# A nanobody against a DUF4286 family protein

The surface covered by this nanobody ran along a helix of the target and onto the neighboring strands, mixing charged side chains with nonpolar ones. The target was a DUF4286 family protein from Alphaproteobacteria. Every structure and binding effect here was computed, and none was measured.

Target sequence: MKYARVINIELKSSQDLEIFYKKWEKWLPENMPKAVSRTLVRTSPNSTLMMAVYESEEIAESAREVVQKFFDLASEHMHDVVELHGEVMLD

Starting nanobody: QLQLVESGGGLVQAGGSLRLSCTASGSTYSMGWFRQGPGKEREFVASIFIDSGNTYYVDSVKGRFTISRDNAKNTLYLQMNSLKSEDTAVYYCAARRSWDDWGMGHWGKGTRVTVSS

Predicted starting complex, target first:
């Protein structure tokens, strides 16, 4: 069963969002486990929503520490984060 | 409330070395160093995951800086070698307290490092 992680991120400013995005773009090719899909949406001038779909819950959990490493190194740009996860019921 | 207290900053000549310390008042899942140079944005320097010991560095400090931790003293270190003028900054300790959080939410007040040429 495919598994998704959804992260809503409030950045400190629109400039912090741009820097966060550029860091994420550089980070992805070198570090991220393979995902079925990965989408980053700008939901306001200073907020984003990231959705990653993985082949299984096991793969999604193996990716947790890698994503947490990125969030740790980008912490100076971030104001608040809300994370949700679950099985993909329809795609 | 998690407290992070940095120390070890000072004035040092280019090519020199300095060791920064950060003592945490409680347990953490990851810790790191950030810095803010004159007229610049705060930037990531290095981090360590507490349980695995895995480390990560920004490219500009690789091979020169070493992050480490003394579990018994609950203290984070940054050994800075081959210092350059561009390393001049206020250095901040940061921490993530919970395994299920995203990003480092706890910050120290900083310690100043000045590298003279």
């Amino acid at each position: 069963m495919k598994y998704a992680r959804v992260i809503n991120i409030e950045l400190k400013s629109s400039q912090d969002l741009e820097i966060f995005y550029k860091k994420w773009e550089k980070w992805l090719p070198e570090n991220m486990p393979k995902a079925v899909s990965r989408t980053l949406v700008r939901t306001s001038p200073n907020s984003t929503l990231m959705m990653a779909v993985y082949e299984s819950e096991e793969i999604a959990e193996s990716a947790r520490e890698v994503v947490q490493k990125f969030f740790d190194l980008a912490s100076e740009h971030m104001h608040d984060v809300v994370e949700l996860h679950g099985e993909v019921m329809l795609d | 409330q998690l407290q992070l207290v940095e120390s070890g900053g000072g004035l040092v000549q280019a090519g020199g070395s300095l060791r920064l310390s950060c003592t945490a008042s409680g347990s953490t899942y990851s810790m790191g160093w950030f810095r803010q140079g004159p007229g610049k944005e705060r930037e990531f320097v290095a981090s360590i995951f507490i349980d695995s010991g895995n480390t990560y560095y920004v490219d500009s400090v690789k091979g020169r800086f070493t992050i480490s931790r003394d579990n018994a003293k609950n203290t984070l270190y940054l050994q800075m070698n081959s210092l350059k003028s561009e390393d001049t900054a206020v250095y901040y300790c940061a921490a993530r307290r919970s395994w299920d959080d995203w990003g480092m939410g706890h910050w120290g007040k900083g310690t100043r490092v000045t590298v003279s040429s």

Numbering is sequential along each chain and follows no antibody scheme. Each trial edited the best binder so far, which we'll call the baseline.

## The strands and the helix beside them

The first variant, W102→F, was predicted to associate less readily than the baseline. The tryptophan had bridged the target's strands (R5, I7, V81, E83) and helix (R64, V67, Q68, F71). Phenylalanine settled instead against target M78, H79, D80 and V81, probably too small to span the same space.

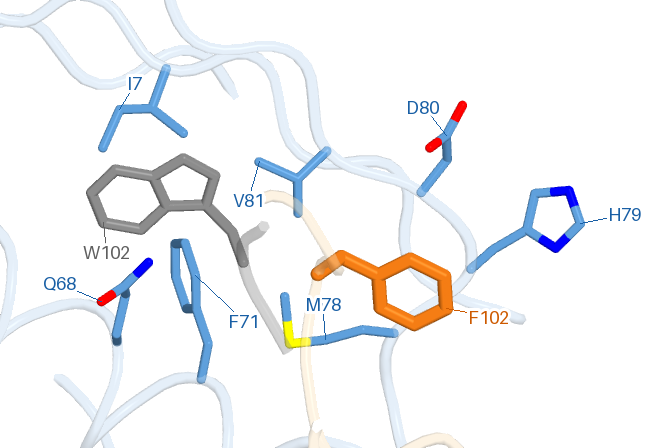
W102→F, old side chain gray and new orange, with target residues including F71, M78 and V81 in blue. The close-ups each come from a single predicted structure, whose polar contacts are dashed; the text follows the consensus of the predictions, so the two can differ.

With N54→Q, predicted binding was greatly improved. Asparagine had only grazed target E65 and K69, whereas glutamine, one carbon longer, hydrogen-bonded to K69. Binder F34 and F44 also gained contacts with target S75 and E76, so the benefit may have been spread along the helix, although binder F49 lost some packing. This became the baseline.

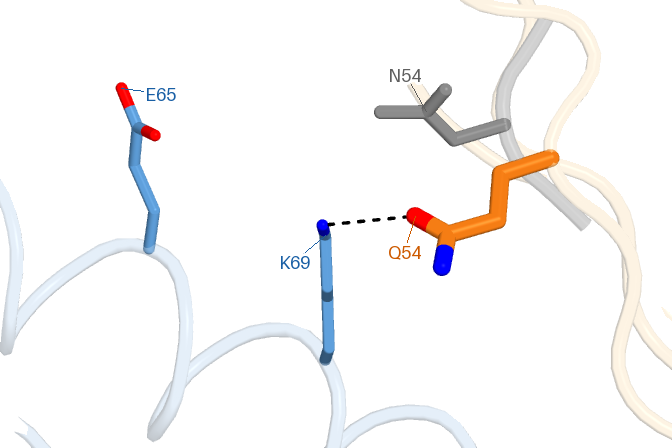
N54→Q with target E65 and K69.

The computed effect of S52→T was neutral. Neither side chain held a lasting contact with the target, so the added methyl presumably had little to act on.

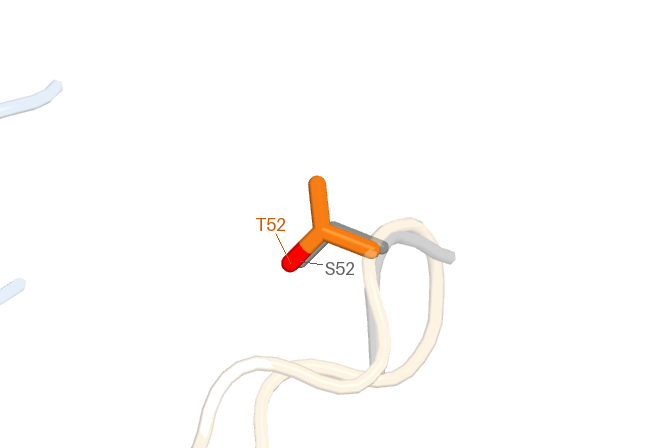
S52→T, with no target residue near enough to draw.

With Q54→S + W99→P, modelled engagement waned. Serine still bonded to target K69, and proline kept the backbone hydrogen bonds to target R64 and Q68, but the packing against R64 went. Binder F34 and R96 also stopped packing against target S75 and D72, respectively.

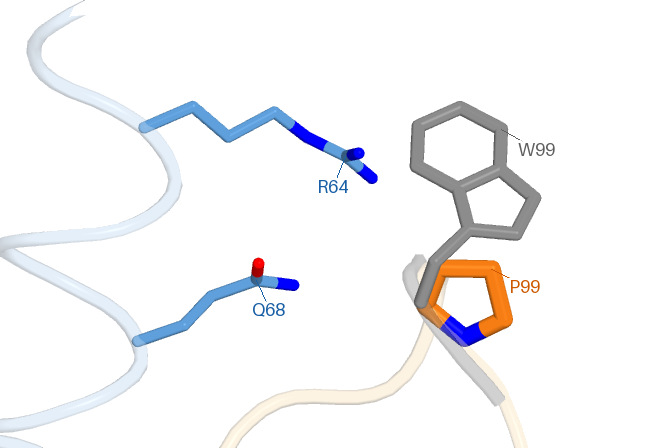
W99→P with target R64 and Q68.

After Q54→S alone, predicted affinity was lower too, so serine was enough to hurt this baseline. The bond to target K69 survived, and binder F49 and S52 gained contacts around target E65. Binder F34 again left target S75, a possible cause of both setbacks.

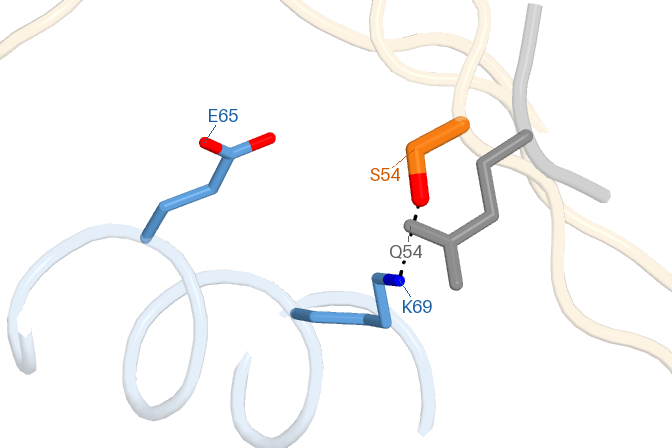
Q54→S with target E65 and K69.

## Around the target's F71 and R64

The G103→L variant was predicted to associate more readily than the baseline. Glycine had only skimmed the surface, while leucine lay against target F71, M78, D80 and V81, plausibly burying a largely nonpolar patch. The pose shifted as well. Binder F34 moved from target S75 and E76 to D72, and binder S30 lost its bond to that aspartate. Binder E41 formed a salt bridge with target K12, while binder E43 approached the like-charged target E76. The leucine was carried forward.

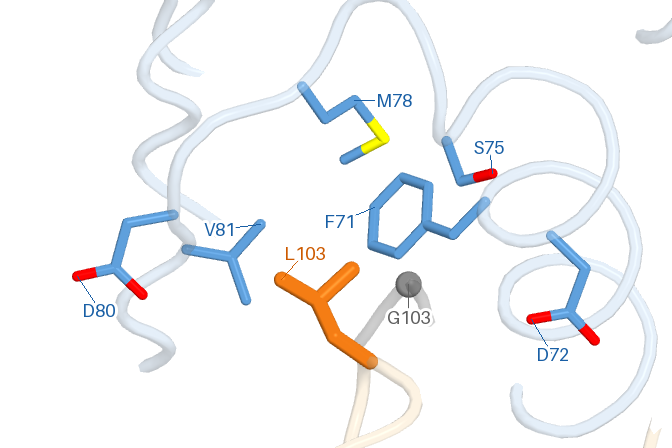
G103→L with target F71, M78, D80 and V81.

With Y29→Q + W102→Y, predicted binding was impaired. Position 29 stayed at the fringe, near target Q68. Tyrosine at 102 hydrogen-bonded to target R5 and R64 but no longer packed against R5 or V81. A smaller ring may again have fitted less well, though the two edits weren't separated.

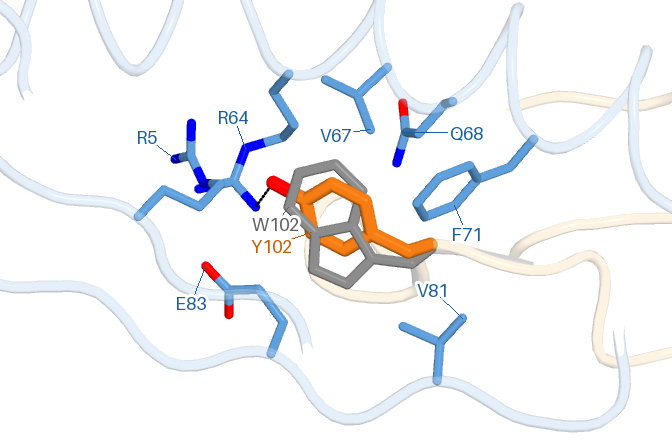
W102→Y with target R5, R64, F71 and V81.

The effect of W99→N on modelled binding was neutral. Asparagine still lay against target R64 and bonded through the backbone to target Q68, now adding R64. Binder Y29 gained contacts with Q68, and binder D100 a salt bridge with R64. A large ring seemed dispensable at 99.

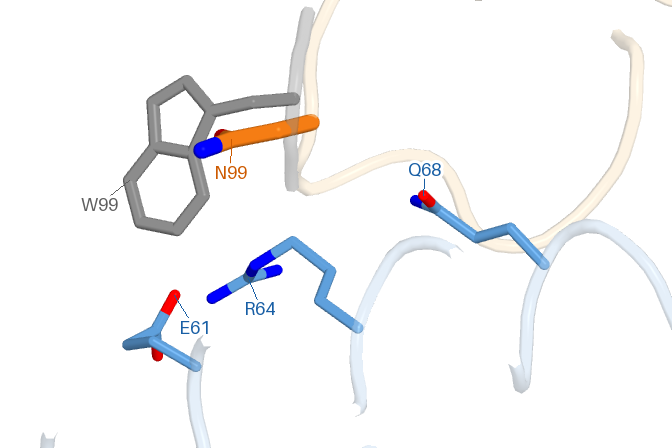
W99→N with target E61, R64 and Q68.

With R96→Y + D100→G, predicted engagement waned sharply, and the binder could not be placed reliably. Arginine had made a salt bridge with target D72 and a hydrogen bond to the backbone of target Q68, while the aspartate had only brushed target R64. That made losing arginine the likelier cause, without proving it.

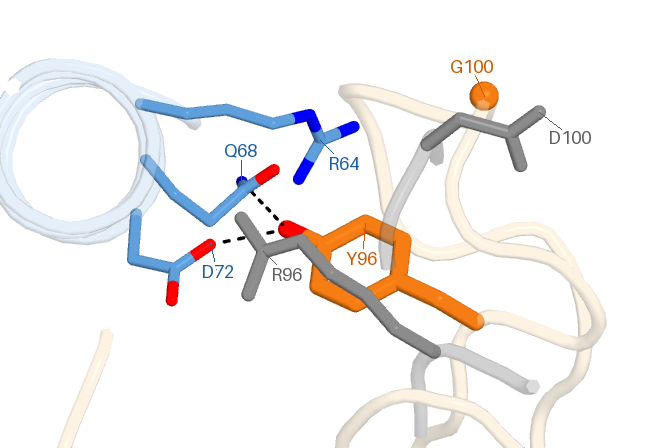
R96→Y + D100→G with target R64, Q68 and D72.

After D100→E + L103→F, expected affinity was lower. Glutamate, like aspartate, hardly reached target R64. Phenylalanine kept leucine's contacts with target M78, D80 and V81 but missed F71. Perhaps a flat ring suited this patch less than a branched chain, though either edit could have contributed.

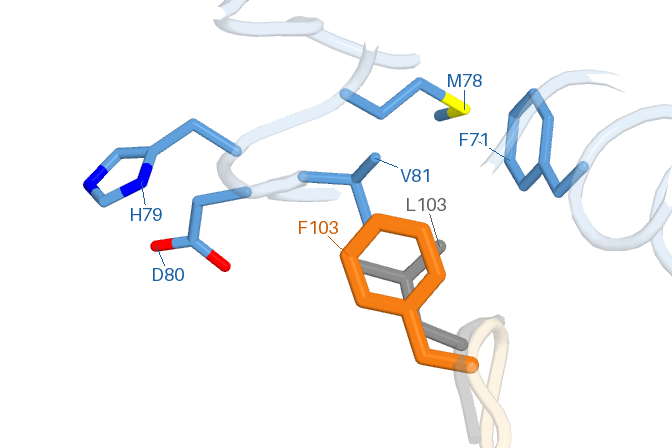
L103→F with target F71, M78, D80 and V81.

## The charged face of the helix

The Q54→S + W99→P variant, now built with L103 present, was predicted to associate more readily than the baseline and replaced it. Serine kept the bond to target K69. Proline made backbone bonds to target R64 and Q68, and this time packed against R64 too. Binder Y29 engaged Q68, and binder D100 formed a salt bridge with R64.

Why the reversal? The leucine's shifted pose had already parted binder F34 from target S75, so perhaps that cost no longer applied. The new contacts couldn't be the whole answer, because W99→N had gained similar ones with no predicted benefit.

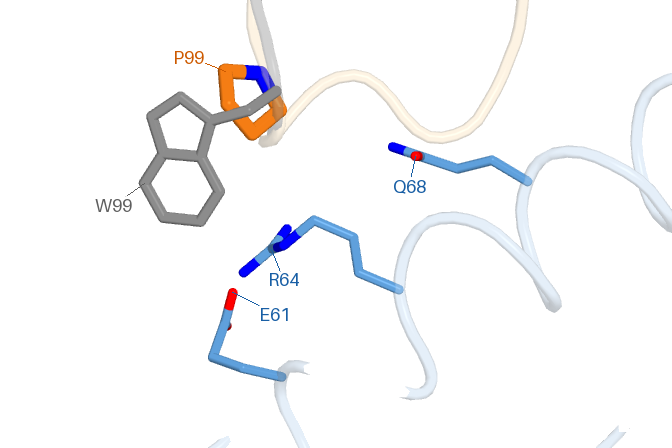
W99→P with target E61, R64 and Q68.

With S52→A + R96→L, computed binding was severely impaired, and no dependable pose emerged. Alanine lacked the hydroxyl that by now bonded to target E65, and leucine lacked the charge that paired with target D72. Suspicion fell on the missing arginine again, although it was never edited alone.

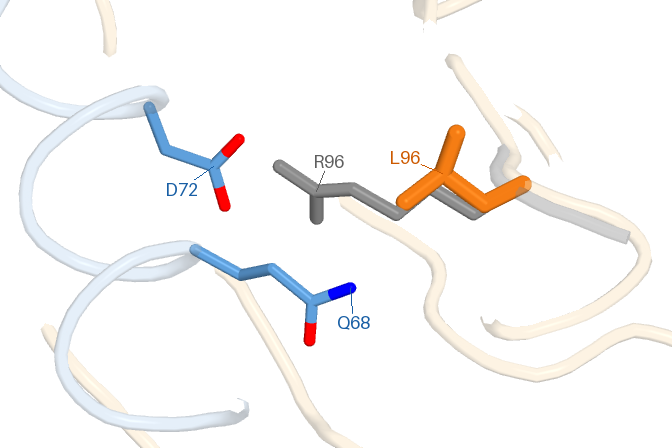
R96→L, laid onto the earlier design's pose, with target Q68 and D72.

The predicted effect of D100→Q was neutral. The salt bridge with target R64 gave way to a glancing contact. Ion pairs compete with water, which may be why this one seemed worth so little.

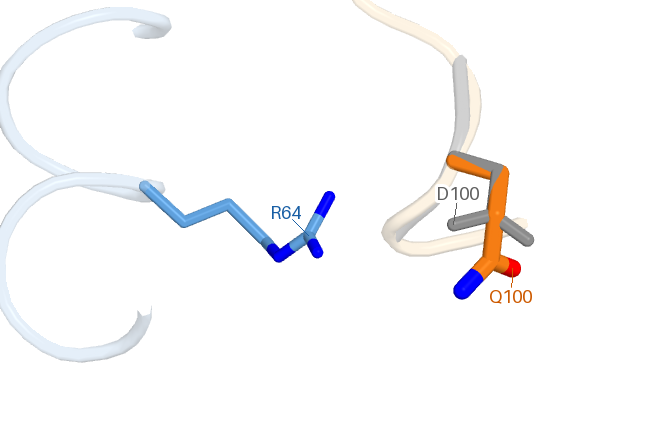
D100→Q with target R64.

With S47→T, modelled engagement persisted essentially unchanged. Serine had scarcely met target D72, and threonine hydrogen-bonded to it, perhaps merely replacing a bond to water.

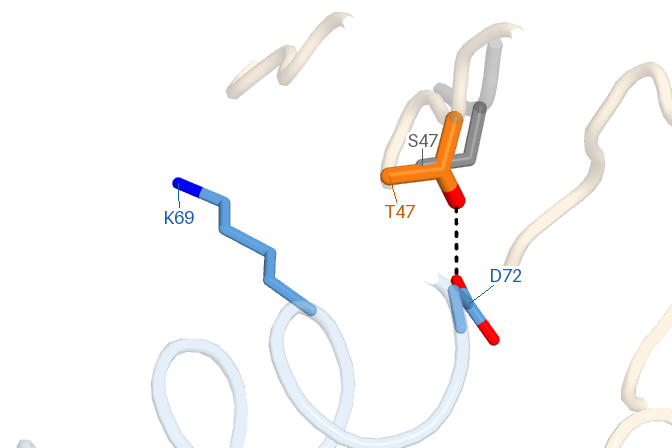
S47→T with target K69 and D72.

After S52→T on this newer baseline, predicted affinity was about the same. Threonine preserved serine's hydrogen bond to target E65 and added packing there, apparently too little to matter.

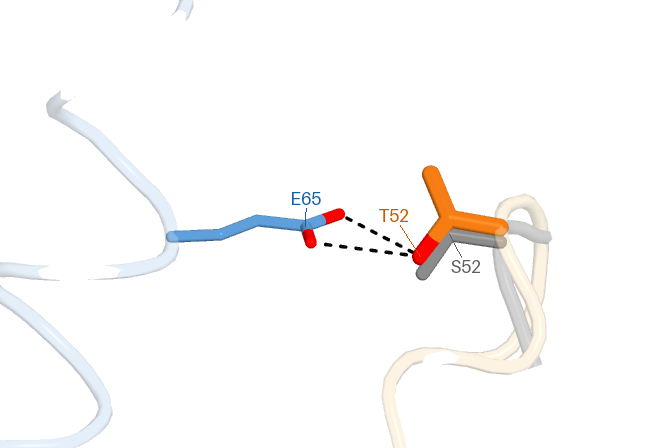
S52→T with target E65.

## Around the target's K69 and R64

The Y56→D variant was expected to associate about as readily as the baseline. Tyrosine had rested on target W27, K69 and L73, and aspartate kept only K69. A new backbone hydrogen bond between binder T55 and that lysine may have offset the loss.

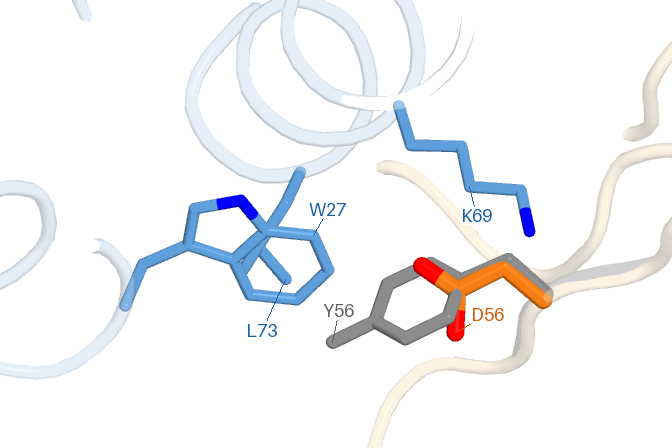
Y56→D with target W27, K69 and L73.

With S54→D, predicted binding was effectively unchanged. The hydrogen bond to target K69 became a salt bridge, but the new negative charge also sat near target E65. Attraction and repulsion plausibly cancelled.

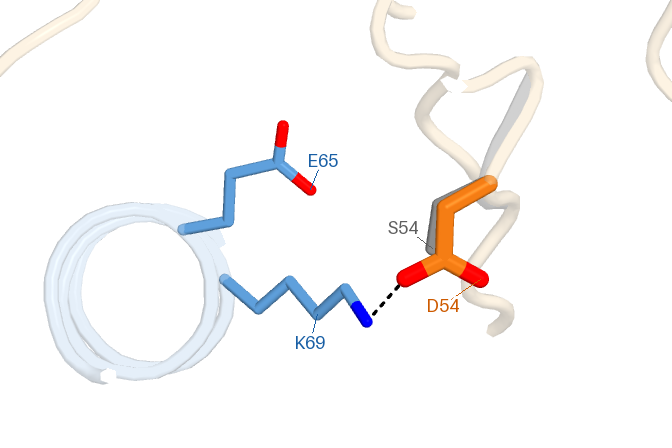
S54→D with target E65 and K69.

The computed effect of P99→E was neutral. Glutamate retained the backbone bonds to target R64 and Q68 and added a salt bridge with R64, while approaching the like-charged target E61. The backbone seemed to matter more here than the side chain.

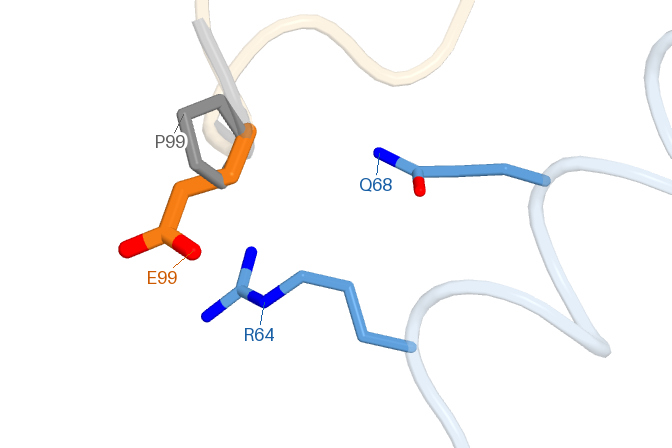
P99→E with target R64 and Q68.

With D100→Y + M104→Y, predicted engagement waned. Tyrosine at 100 traded the salt bridge with target R64 for packing, and binder P99 lost its own packing there. Tyrosine at 104 lay against target D72 and hydrogen-bonded to it, where methionine had made only faint contact. Binder F34 moved from D72 to target S75. The rings may have displaced useful neighbors, but neither could be blamed alone.

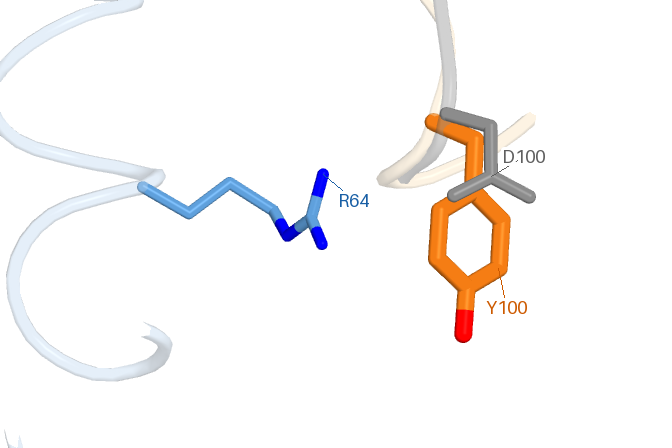
D100→Y with target R64.

## The whole interface

The best design overall came from the eleventh trial. It differed from the start by N54→S + W99→P + G103→L, had a confidently modelled interface, and was predicted to bind far better.

Final nanobody: QLQLVESGGGLVQAGGSLRLSCTASGSTYSMGWFRQGPGKEREFVASIFIDSGSTYYVDSVKGRFTISRDNAKNTLYLQMNSLKSEDTAVYYCAARRSPDDWLMGHWGKGTRVTVSS

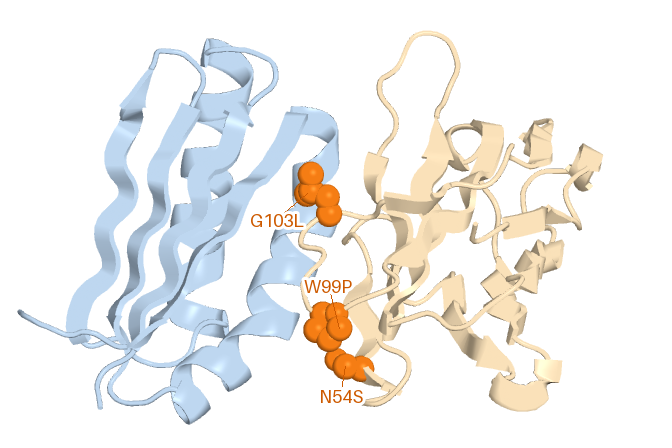
The final complex, target pale blue and binder pale orange, with side chains that differ from the start as orange spheres.

So what did this target want? The predictions favored tryptophan at binder position 102, spanning helix and strands, and leucine at 103, covering target F71, M78 and V81. They also favored arginine at 96, opposite target D72, although that evidence came from paired edits.

Around that core, they favored a polar side chain at binder 54 reaching target K69, and backbone bonds from binder 99 to target R64 and Q68. Serine and proline there helped as a pair only once L103 was present. Binder positions 47, 52, 56 and 100 tolerated the single edits tried, and an extra polar contact was no guarantee of a gain. The things to avoid, as modelled, were smaller rings at 102, uncharged replacements at 96 and, less certainly, added aromatic bulk at 100, 103 and 104.